Minibinder variants against General stress protein 26

The target is General stress protein 26 from Carnobacteriaceae.

Target sequence: MADAREKALKILDKNDVGVLATVSENKPVARYMSFYSDGFELFTVTDRRTEKVEDVEENPHAFVLLGYEEGILDKDFVEIEAQVSLSQDSKLIDRAWNDYMDDIYSGKDDPNILVLKLTPLNVTLKEKKGEKSTPVTIK

Starting binder sequence: SPEARRRRFMYIQLLDMIVEIPGPDIPYPVAVRLAAALVEKRSGGLSLESALEVLGREADDPDVREGARIFLEALRSS

Folding the sequences together gives this model.
Amino acid sequence: MADAREKALKILDKNDVGVLATVSENKPVARYMSFYSDGFELFTVTDRRTEKVEDVEENPHAFVLLGYEEGILDKDFVEIEAQVSLSQDSKLIDRAWNDYMDDIYSGKDDPNILVLKLTPLNVTLKEKKGEKSTPVTIK
Amino acid sequence: SPEARRRRFMYIQLLDMIVEIPGPDIPYPVAVRLAAALVEKRSGGLSLESALEVLGREADDPDVREGARIFLEALRSS
């Protein structure tokens, strides 16, 4: 039980690419995103001009699938139901900032840079190729 | 490797922008090839807009050339 919490946190710490599902006009839309985490809170950088930003402003519910790797079907993974908020907080942008962001944006103060903050509502650890589902205590 | 992770990060960021900023004007297979081309072109420190200008003139793949022009226009018109 405490074991499941530790496993889930390890998966979030060791994996940065996941699927973000959002709602657009009552339909699911999904894409891969690069995440970083603080506990069970997830963060990802996007551009304010993207379709997902408008979608999240209308409906902040989201779902993340994280831990899957192509070719590794029996890997443990985490499912996260979350609420999304938008941020231009300089600390969140600084943490996401790397050499490749310099290649895309001229600086950290570019107004098109947004961080999506995903506040977890429910976390589930999936083990044994998804056959075992364990609710994770996030509090 | 750290270099492989950085290239994957850039690819994911660029693909997200190419797909979601211009909308349906760039077919998904072209968006994939354009994102990959941008990752390869980025050595040497070119800005995104400069890399798109070069690809719009010089990419071997005509679909990538047109995709680059469409994406660049979308970036400038927002």

All structures and binding effects described here, however reasonable they look, are computed rather than measured.

1. The first candidate carries p.Gln13Val in binder helix 1, and computed binding is essentially unchanged. Glutamine hydrogen-bonds to the backbone of target Val45, whereas valine rests against target Ile104, and binder Glu3 picks up a hydrogen bond to target Tyr100. The gains and the loss may offset each other. The starting design remains the running best.

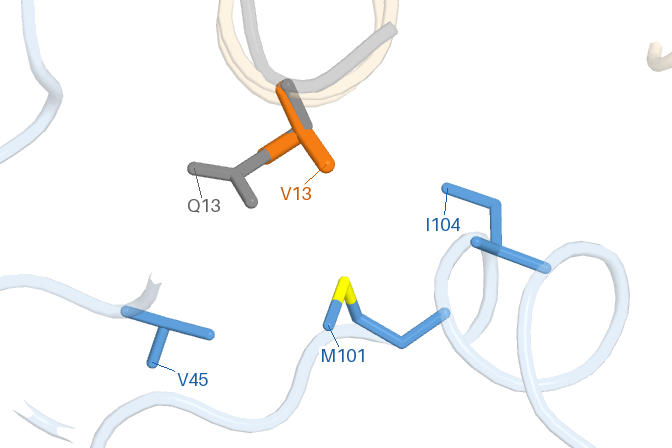
The p.Gln13Val site, with the old side chain in gray, the new one in orange and target Val45, Met101 and Ile104 in blue. Only one of the repeated predictions is pictured each time, with dashes for its possible hydrogen bonds; the description keeps to bonds found in a majority of the models.

2. With p.Phe9Thr, also in helix 1, the score holds about level. The phenyl ring touches target Ser34, Tyr100 and Met101, while threonine reaches only Tyr100, and binder Arg6 loses its salt bridge to target Asp99. The ring's extra contacts seem to add little. The mutation is not kept.

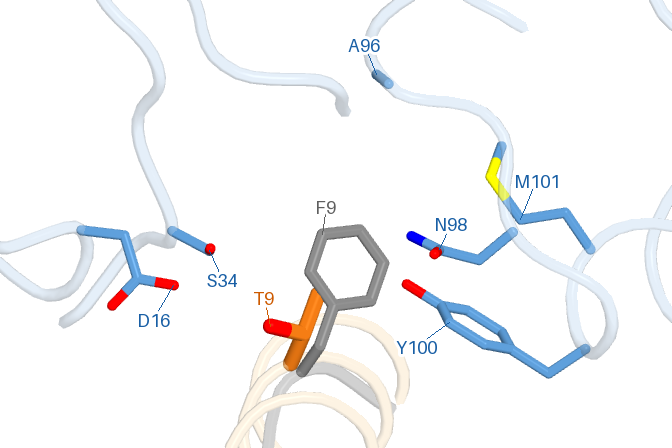
Mutation p.Phe9Thr beside target Ser34, Tyr100 and Met101.

3. This candidate combines p.Asp16Gln, p.Glu20Tyr and p.Arg42Ala, and computed binding goes down sharply. The original side chains all form salt bridges: Asp16 with target Lys52, Glu20 with target Arg31 and Lys52, and Arg42, from helix 2, with target Asp103. The neutral replacements make other contacts in a shifted pose. Lost charge pairing is a likely cause, though no single mutation can be blamed, and the set is dropped.

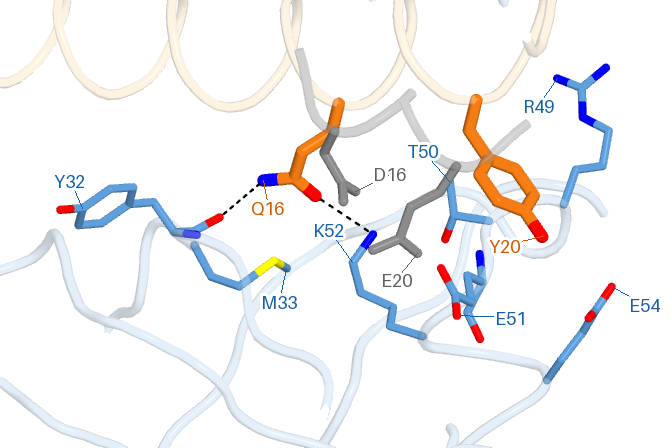
Mutations p.Glu20Tyr and p.Asp16Gln near target Tyr32, Met33 and Arg49 through Lys52.

4. When p.Asp16Leu, p.Glu20Trp and p.Leu48Trp come together, the modelled interface deteriorates severely. Both acids facing target Lys52 become hydrophobic, and a bulky ring replaces the helix 3 leucine that lies against target Ile104. No reliable pose emerges, so lost charge and crowding are only possible explanations. The running best stands.

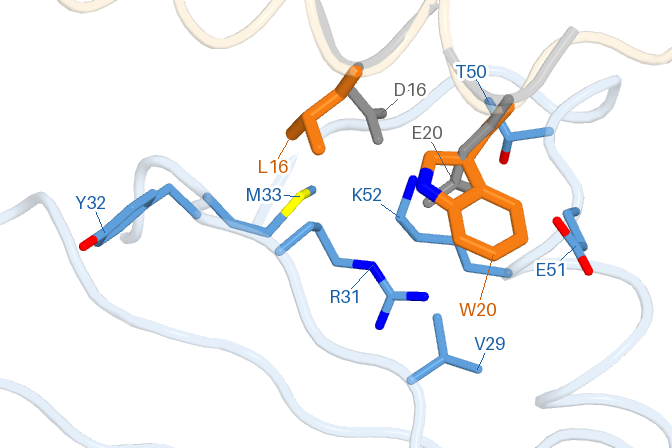
Mutations p.Glu20Trp and p.Asp16Leu laid onto the earlier design's pose, near target Arg31, Met33 and Lys52.

5. The candidate with p.Glu3Pro, p.Leu14Ile and p.Asp16Pro is far inferior by the score. In the running best, Glu3 has no lasting partner, Leu14 touches target Ile104, and Asp16 engages target Thr46 and Lys52. Proline lacks both the charge and a backbone amide hydrogen, so at position 16 it may also disrupt helix 1. The candidate cannot be placed on the target with confidence and is set aside.

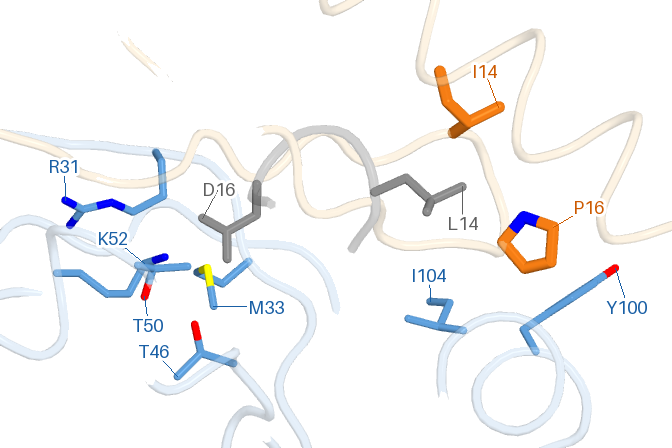
Mutations p.Asp16Pro and p.Leu14Ile superimposed on the earlier design's pose, with target Thr46, Lys52 and Ile104.

6. Mutation p.Arg42Lys makes no appreciable difference to computed binding. Although still positive, lysine fails to maintain arginine's salt bridge with target Asp103, and the bridge from binder Arg6 to target Asp99 also lapses. Helix 1 gains some packing, which may compensate, but neither ion pair appears essential. Arginine stays.

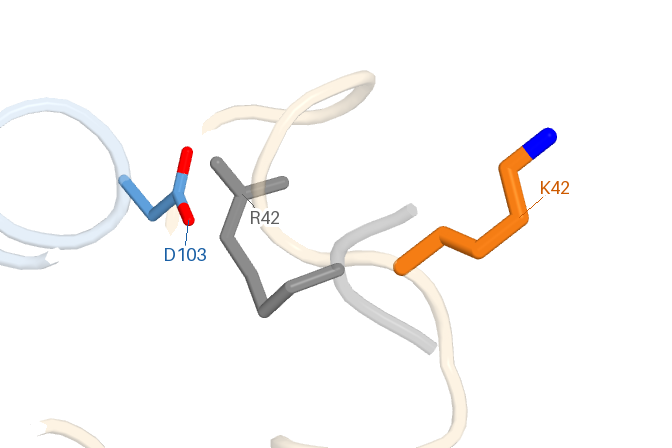
Mutation p.Arg42Lys and target Asp103.

7. On its own, p.Asp16Phe is expected to hurt greatly. Aspartate accepts a hydrogen bond from target Thr46 and pairs with target Lys52, and a phenyl ring can replace neither interaction. There is no dependable pose to inspect, but the result suggests that this polar site suits a small acid. The mutation is discarded.

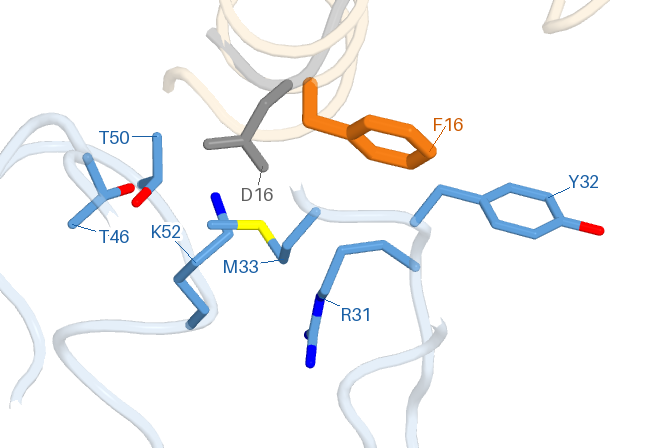
Mutation p.Asp16Phe among target Arg31, Met33, Thr46 and Lys52.

8. At the same position, p.Asp16Tyr makes computed binding go down. Tyrosine leans on target Arg31 and gives up the links to Thr46 and Lys52, while binder Ile12 and Ile21 lose touch with target Met33 and Thr50, respectively. Aromatic packing appears a poor substitute for the carboxylate, so aspartate is retained.

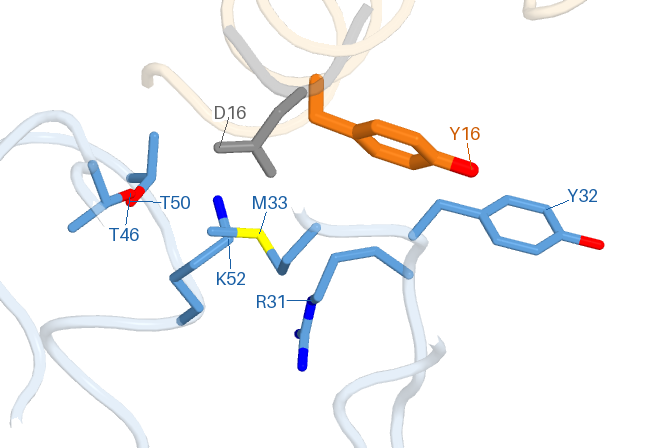
Mutation p.Asp16Tyr with target Arg31, Thr46 and Lys52.

9. The modelled interface deteriorates with p.Ile12Tyr. Isoleucine, in helix 1, sits against target Val17 and Met33; tyrosine keeps Val17 but trades Met33 for Tyr32. Farther away, backbone hydrogen bonds from binder Glu20 to target Glu51 and from binder Leu75 to target Arg49 disappear, suggesting that the larger ring disturbs how the binder sits. Isoleucine remains.

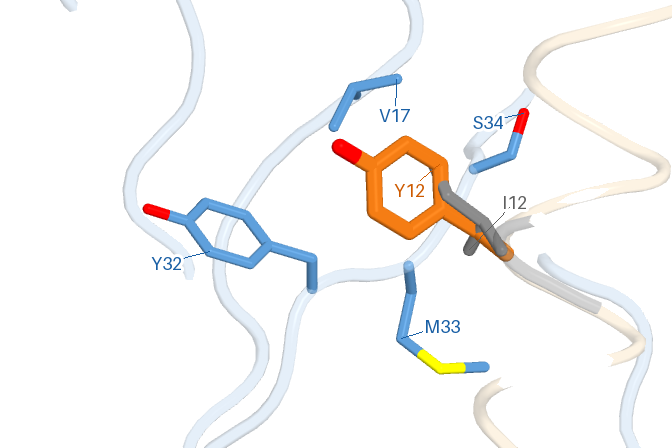
Mutation p.Ile12Tyr next to target Val17, Tyr32 and Met33.

10. At the binder's C terminus, p.Ser78Ala is neutral by the score. Alanine touches target Arg49 as serine does, so the hydroxyl seems dispensable. Hydrogen bonds from binder Glu20 to the backbone of target Glu51 and from binder Leu75 to Arg49 drop out at no evident cost. The running best is unchanged.

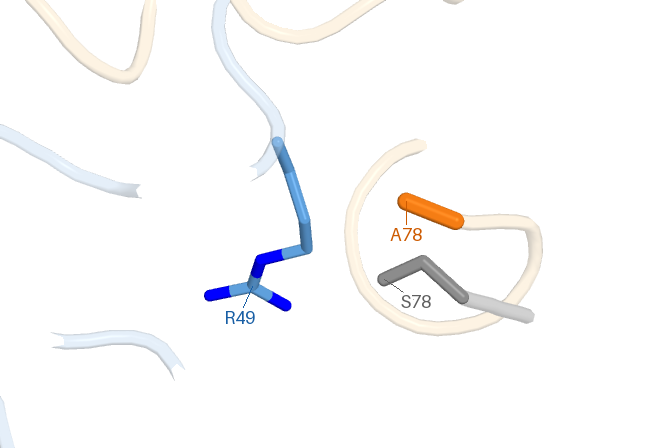
Mutation p.Ser78Ala beside target Arg49.

11. With p.Phe9Leu, computed binding goes up. Leucine keeps only the ring's contact with target Tyr100, but its neighbours adjust: binder Ile12 reaches target Tyr32, and binder Gln13 both touches and hydrogen-bonds to Tyr100. Binder Asp16 loses its hydrogen bond to target Thr46. Leucine may let the helix settle better than phenylalanine does while offering more nonpolar surface than threonine. This candidate becomes the running best.

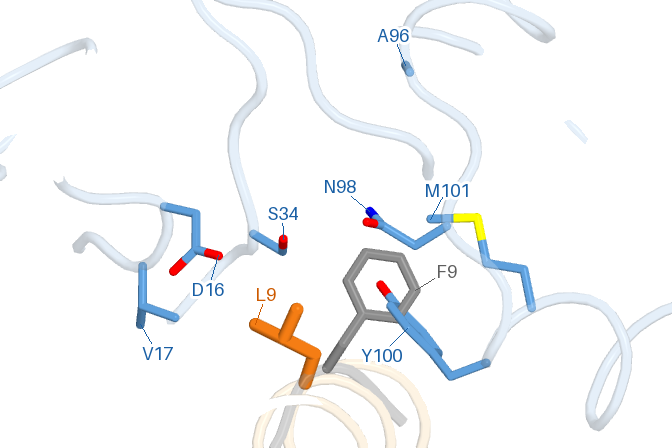
Mutation p.Phe9Leu near target Val17, Ser34, Tyr100 and Met101.

12. Adding p.Arg6Gln, p.Gln13Met and p.Leu14Val is expected to hurt. Gln6 forfeits the salt bridge to target Asp99, and the shorter Val14 only grazes target Ile104. Met13 lies against target Met101 and Ile104 but lacks glutamine's hydrogen bond to Tyr100. Any of these losses could contribute, and none of the mutations is carried forward.

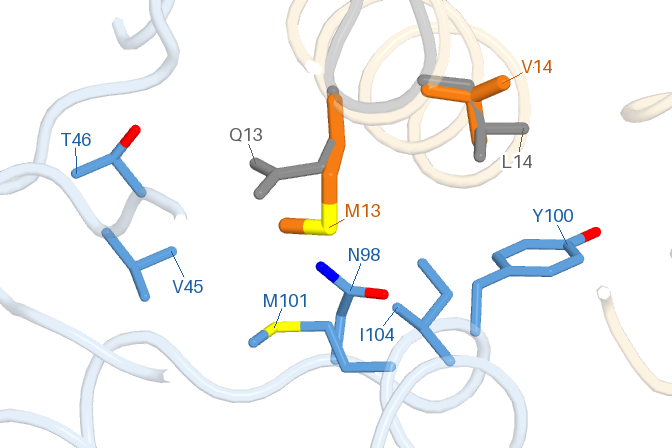
Mutations p.Gln13Met and p.Leu14Val with target Tyr100, Met101 and Ile104.

13. Under p.Gln13Tyr, the modelled interface improves. Glutamine's hydrogen bond to target Tyr100 goes, but tyrosine preserves the packing with Tyr100 and Ile104, extends to Val45, Thr46 and Tyr105, and hydrogen-bonds to Tyr105. Binder Met17 also gains contact with target Asp47. A long ring with a polar tip plausibly fills space that glutamine and valine leave open. Tyr13 joins Leu9 in the running best.

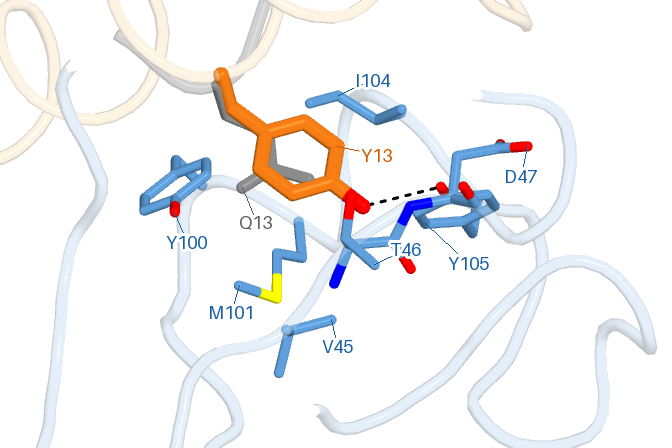
Mutation p.Gln13Tyr among target Val45, Thr46, Tyr100, Ile104 and Tyr105.

14. A candidate bearing p.Arg6His, p.Leu9Asn and p.Leu75Lys sends computed binding far down. Histidine hydrogen-bonds to target Asp99 where arginine forms salt bridges with Asp99 and Asp103. Asn9 leaves target Tyr100 for hydrogen bonds to the target's Asp16 and Ser34, and Lys75, in helix 4, loses the backbone bond to target Arg49. The new polar contacts apparently fail to repay these losses, though the individual effects cannot be separated. The set is dropped.

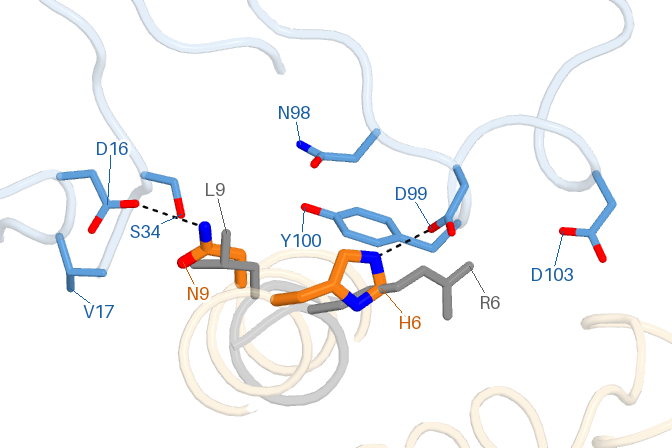
Mutations p.Arg6His and p.Leu9Asn near target Asp16, Ser34, Asp99, Tyr100 and Asp103.

15. Mutation p.Pro22Gly in helix 1 leaves computed binding about where it is. Neither residue makes persistent contact with the target, and binder Met17 parts from target Ile104 without apparent penalty. Proline is retained.

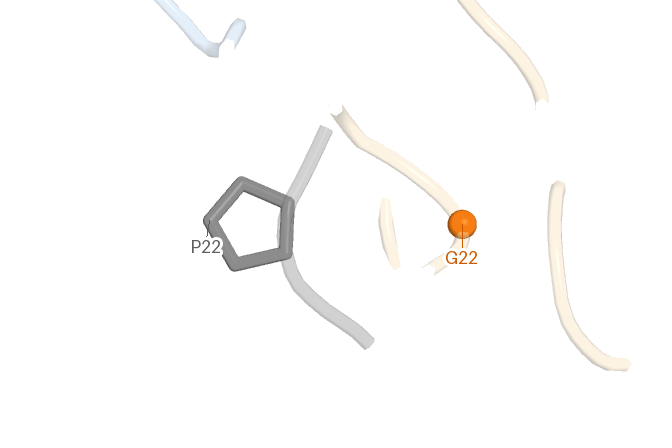
Mutation p.Pro22Gly, with the old binder laid onto the new pose and no target residue close enough to draw.

16. The combination of p.Arg42Met, p.Ser47Asn and p.Asp60Pro is superior by the score. None of the replaced residues steadily touches the target in the running best. Now Met42 and the loop residue Asn47 both meet target Asp103, binder Leu48 forms a backbone-to-backbone hydrogen bond with it, and binder Tyr13 reaches target Met101. Pro60 has no steady partner but might stiffen its loop. The credit cannot be divided, and all three mutations are carried forward.

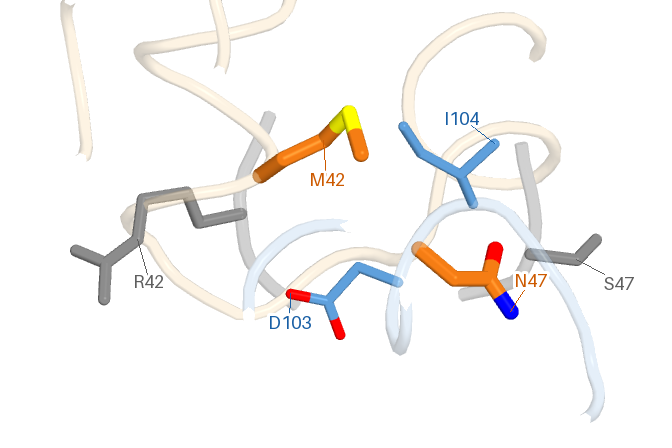
Mutations p.Arg42Met and p.Ser47Asn beside target Asp103 and Ile104.

17. Trimming a helix 1 side chain by p.Ile21Val is expected neither to help nor to hurt. Valine still touches target Arg49 and Thr50 but falls short of Asp47, a contact that seems to matter little. The running best keeps isoleucine.

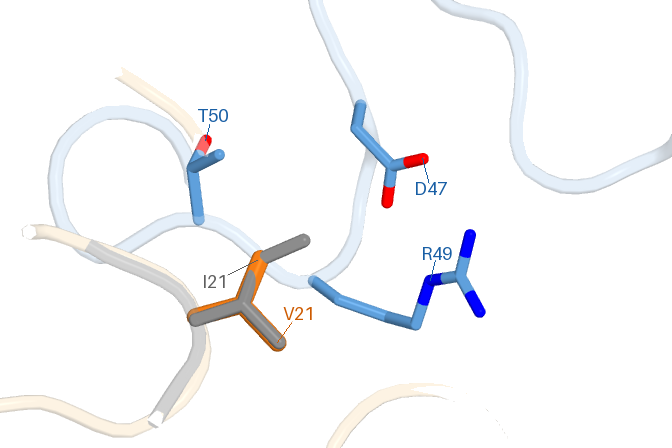
Mutation p.Ile21Val with target Asp47, Arg49 and Thr50.

18. With p.Arg8Lys, the modelled interface is about as good as before. Arginine, in helix 1, only brushes the target's Asp16 and Val17, and lysine brushes Val17, consistent with a peripheral position that tolerates a like-charged exchange. The mutation is not adopted.

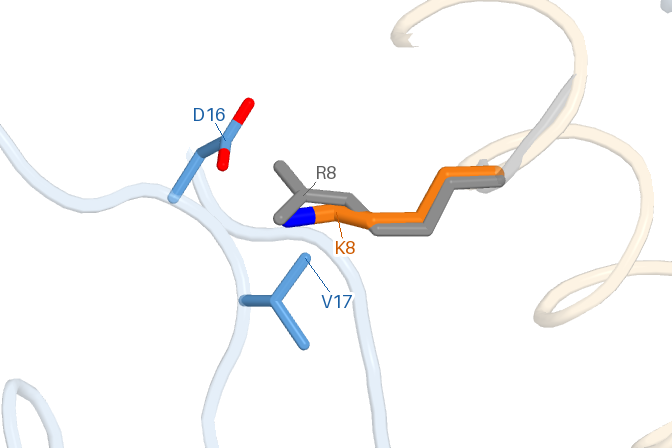
Mutation p.Arg8Lys near target Asp16 and Val17.

The best design overall is candidate 16, which carries p.Phe9Leu, p.Gln13Tyr, p.Arg42Met, p.Ser47Asn and p.Asp60Pro. It is far superior to the start by the score, and its interface is predicted with confidence.

Final binder sequence: SPEARRRRLMYIYLLDMIVEIPGPDIPYPVAVRLAAALVEKMSGGLNLESALEVLGREAPDPDVREGARIFLEALRSS

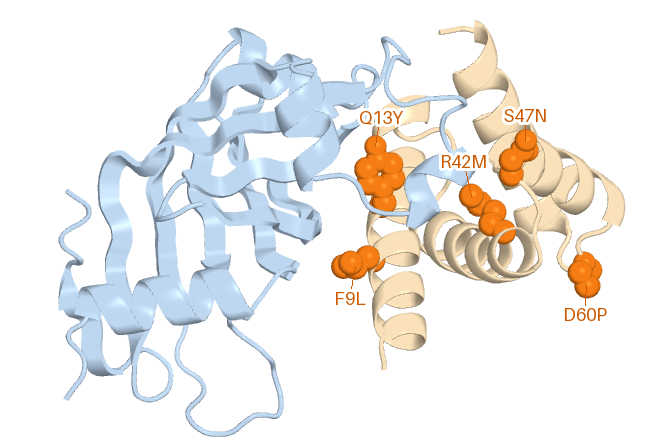
The whole final complex, with the target in pale blue, the binder in pale orange and the side chains that differ from the start as orange spheres.

The predictions favor a binder whose helix 1 meets two kinds of surface. Toward target Tyr100, Met101, Ile104 and Tyr105, they favor tyrosine at binder position 13 and leucine at 9, with nonpolar Met10, Leu14 and Met17 alongside and isoleucine at 12 against target Val17. Toward target Arg31 and Lys52, they favor the binder acids Asp16 and Glu20, although only Asp16 is tested alone. Beyond this helix, the preferred design surrounds target Asp103 with Met42, Asn47 and the backbone of Leu48.

The predictions disfavor aromatic rings at binder position 16 and tyrosine at 12. Combinations that remove both acids, put proline in the middle of helix 1, or give up Arg6 along with nearby nonpolar contacts also fare poorly, while the modest changes at binder positions 8, 21, 22 and 78 leave computed binding about the same.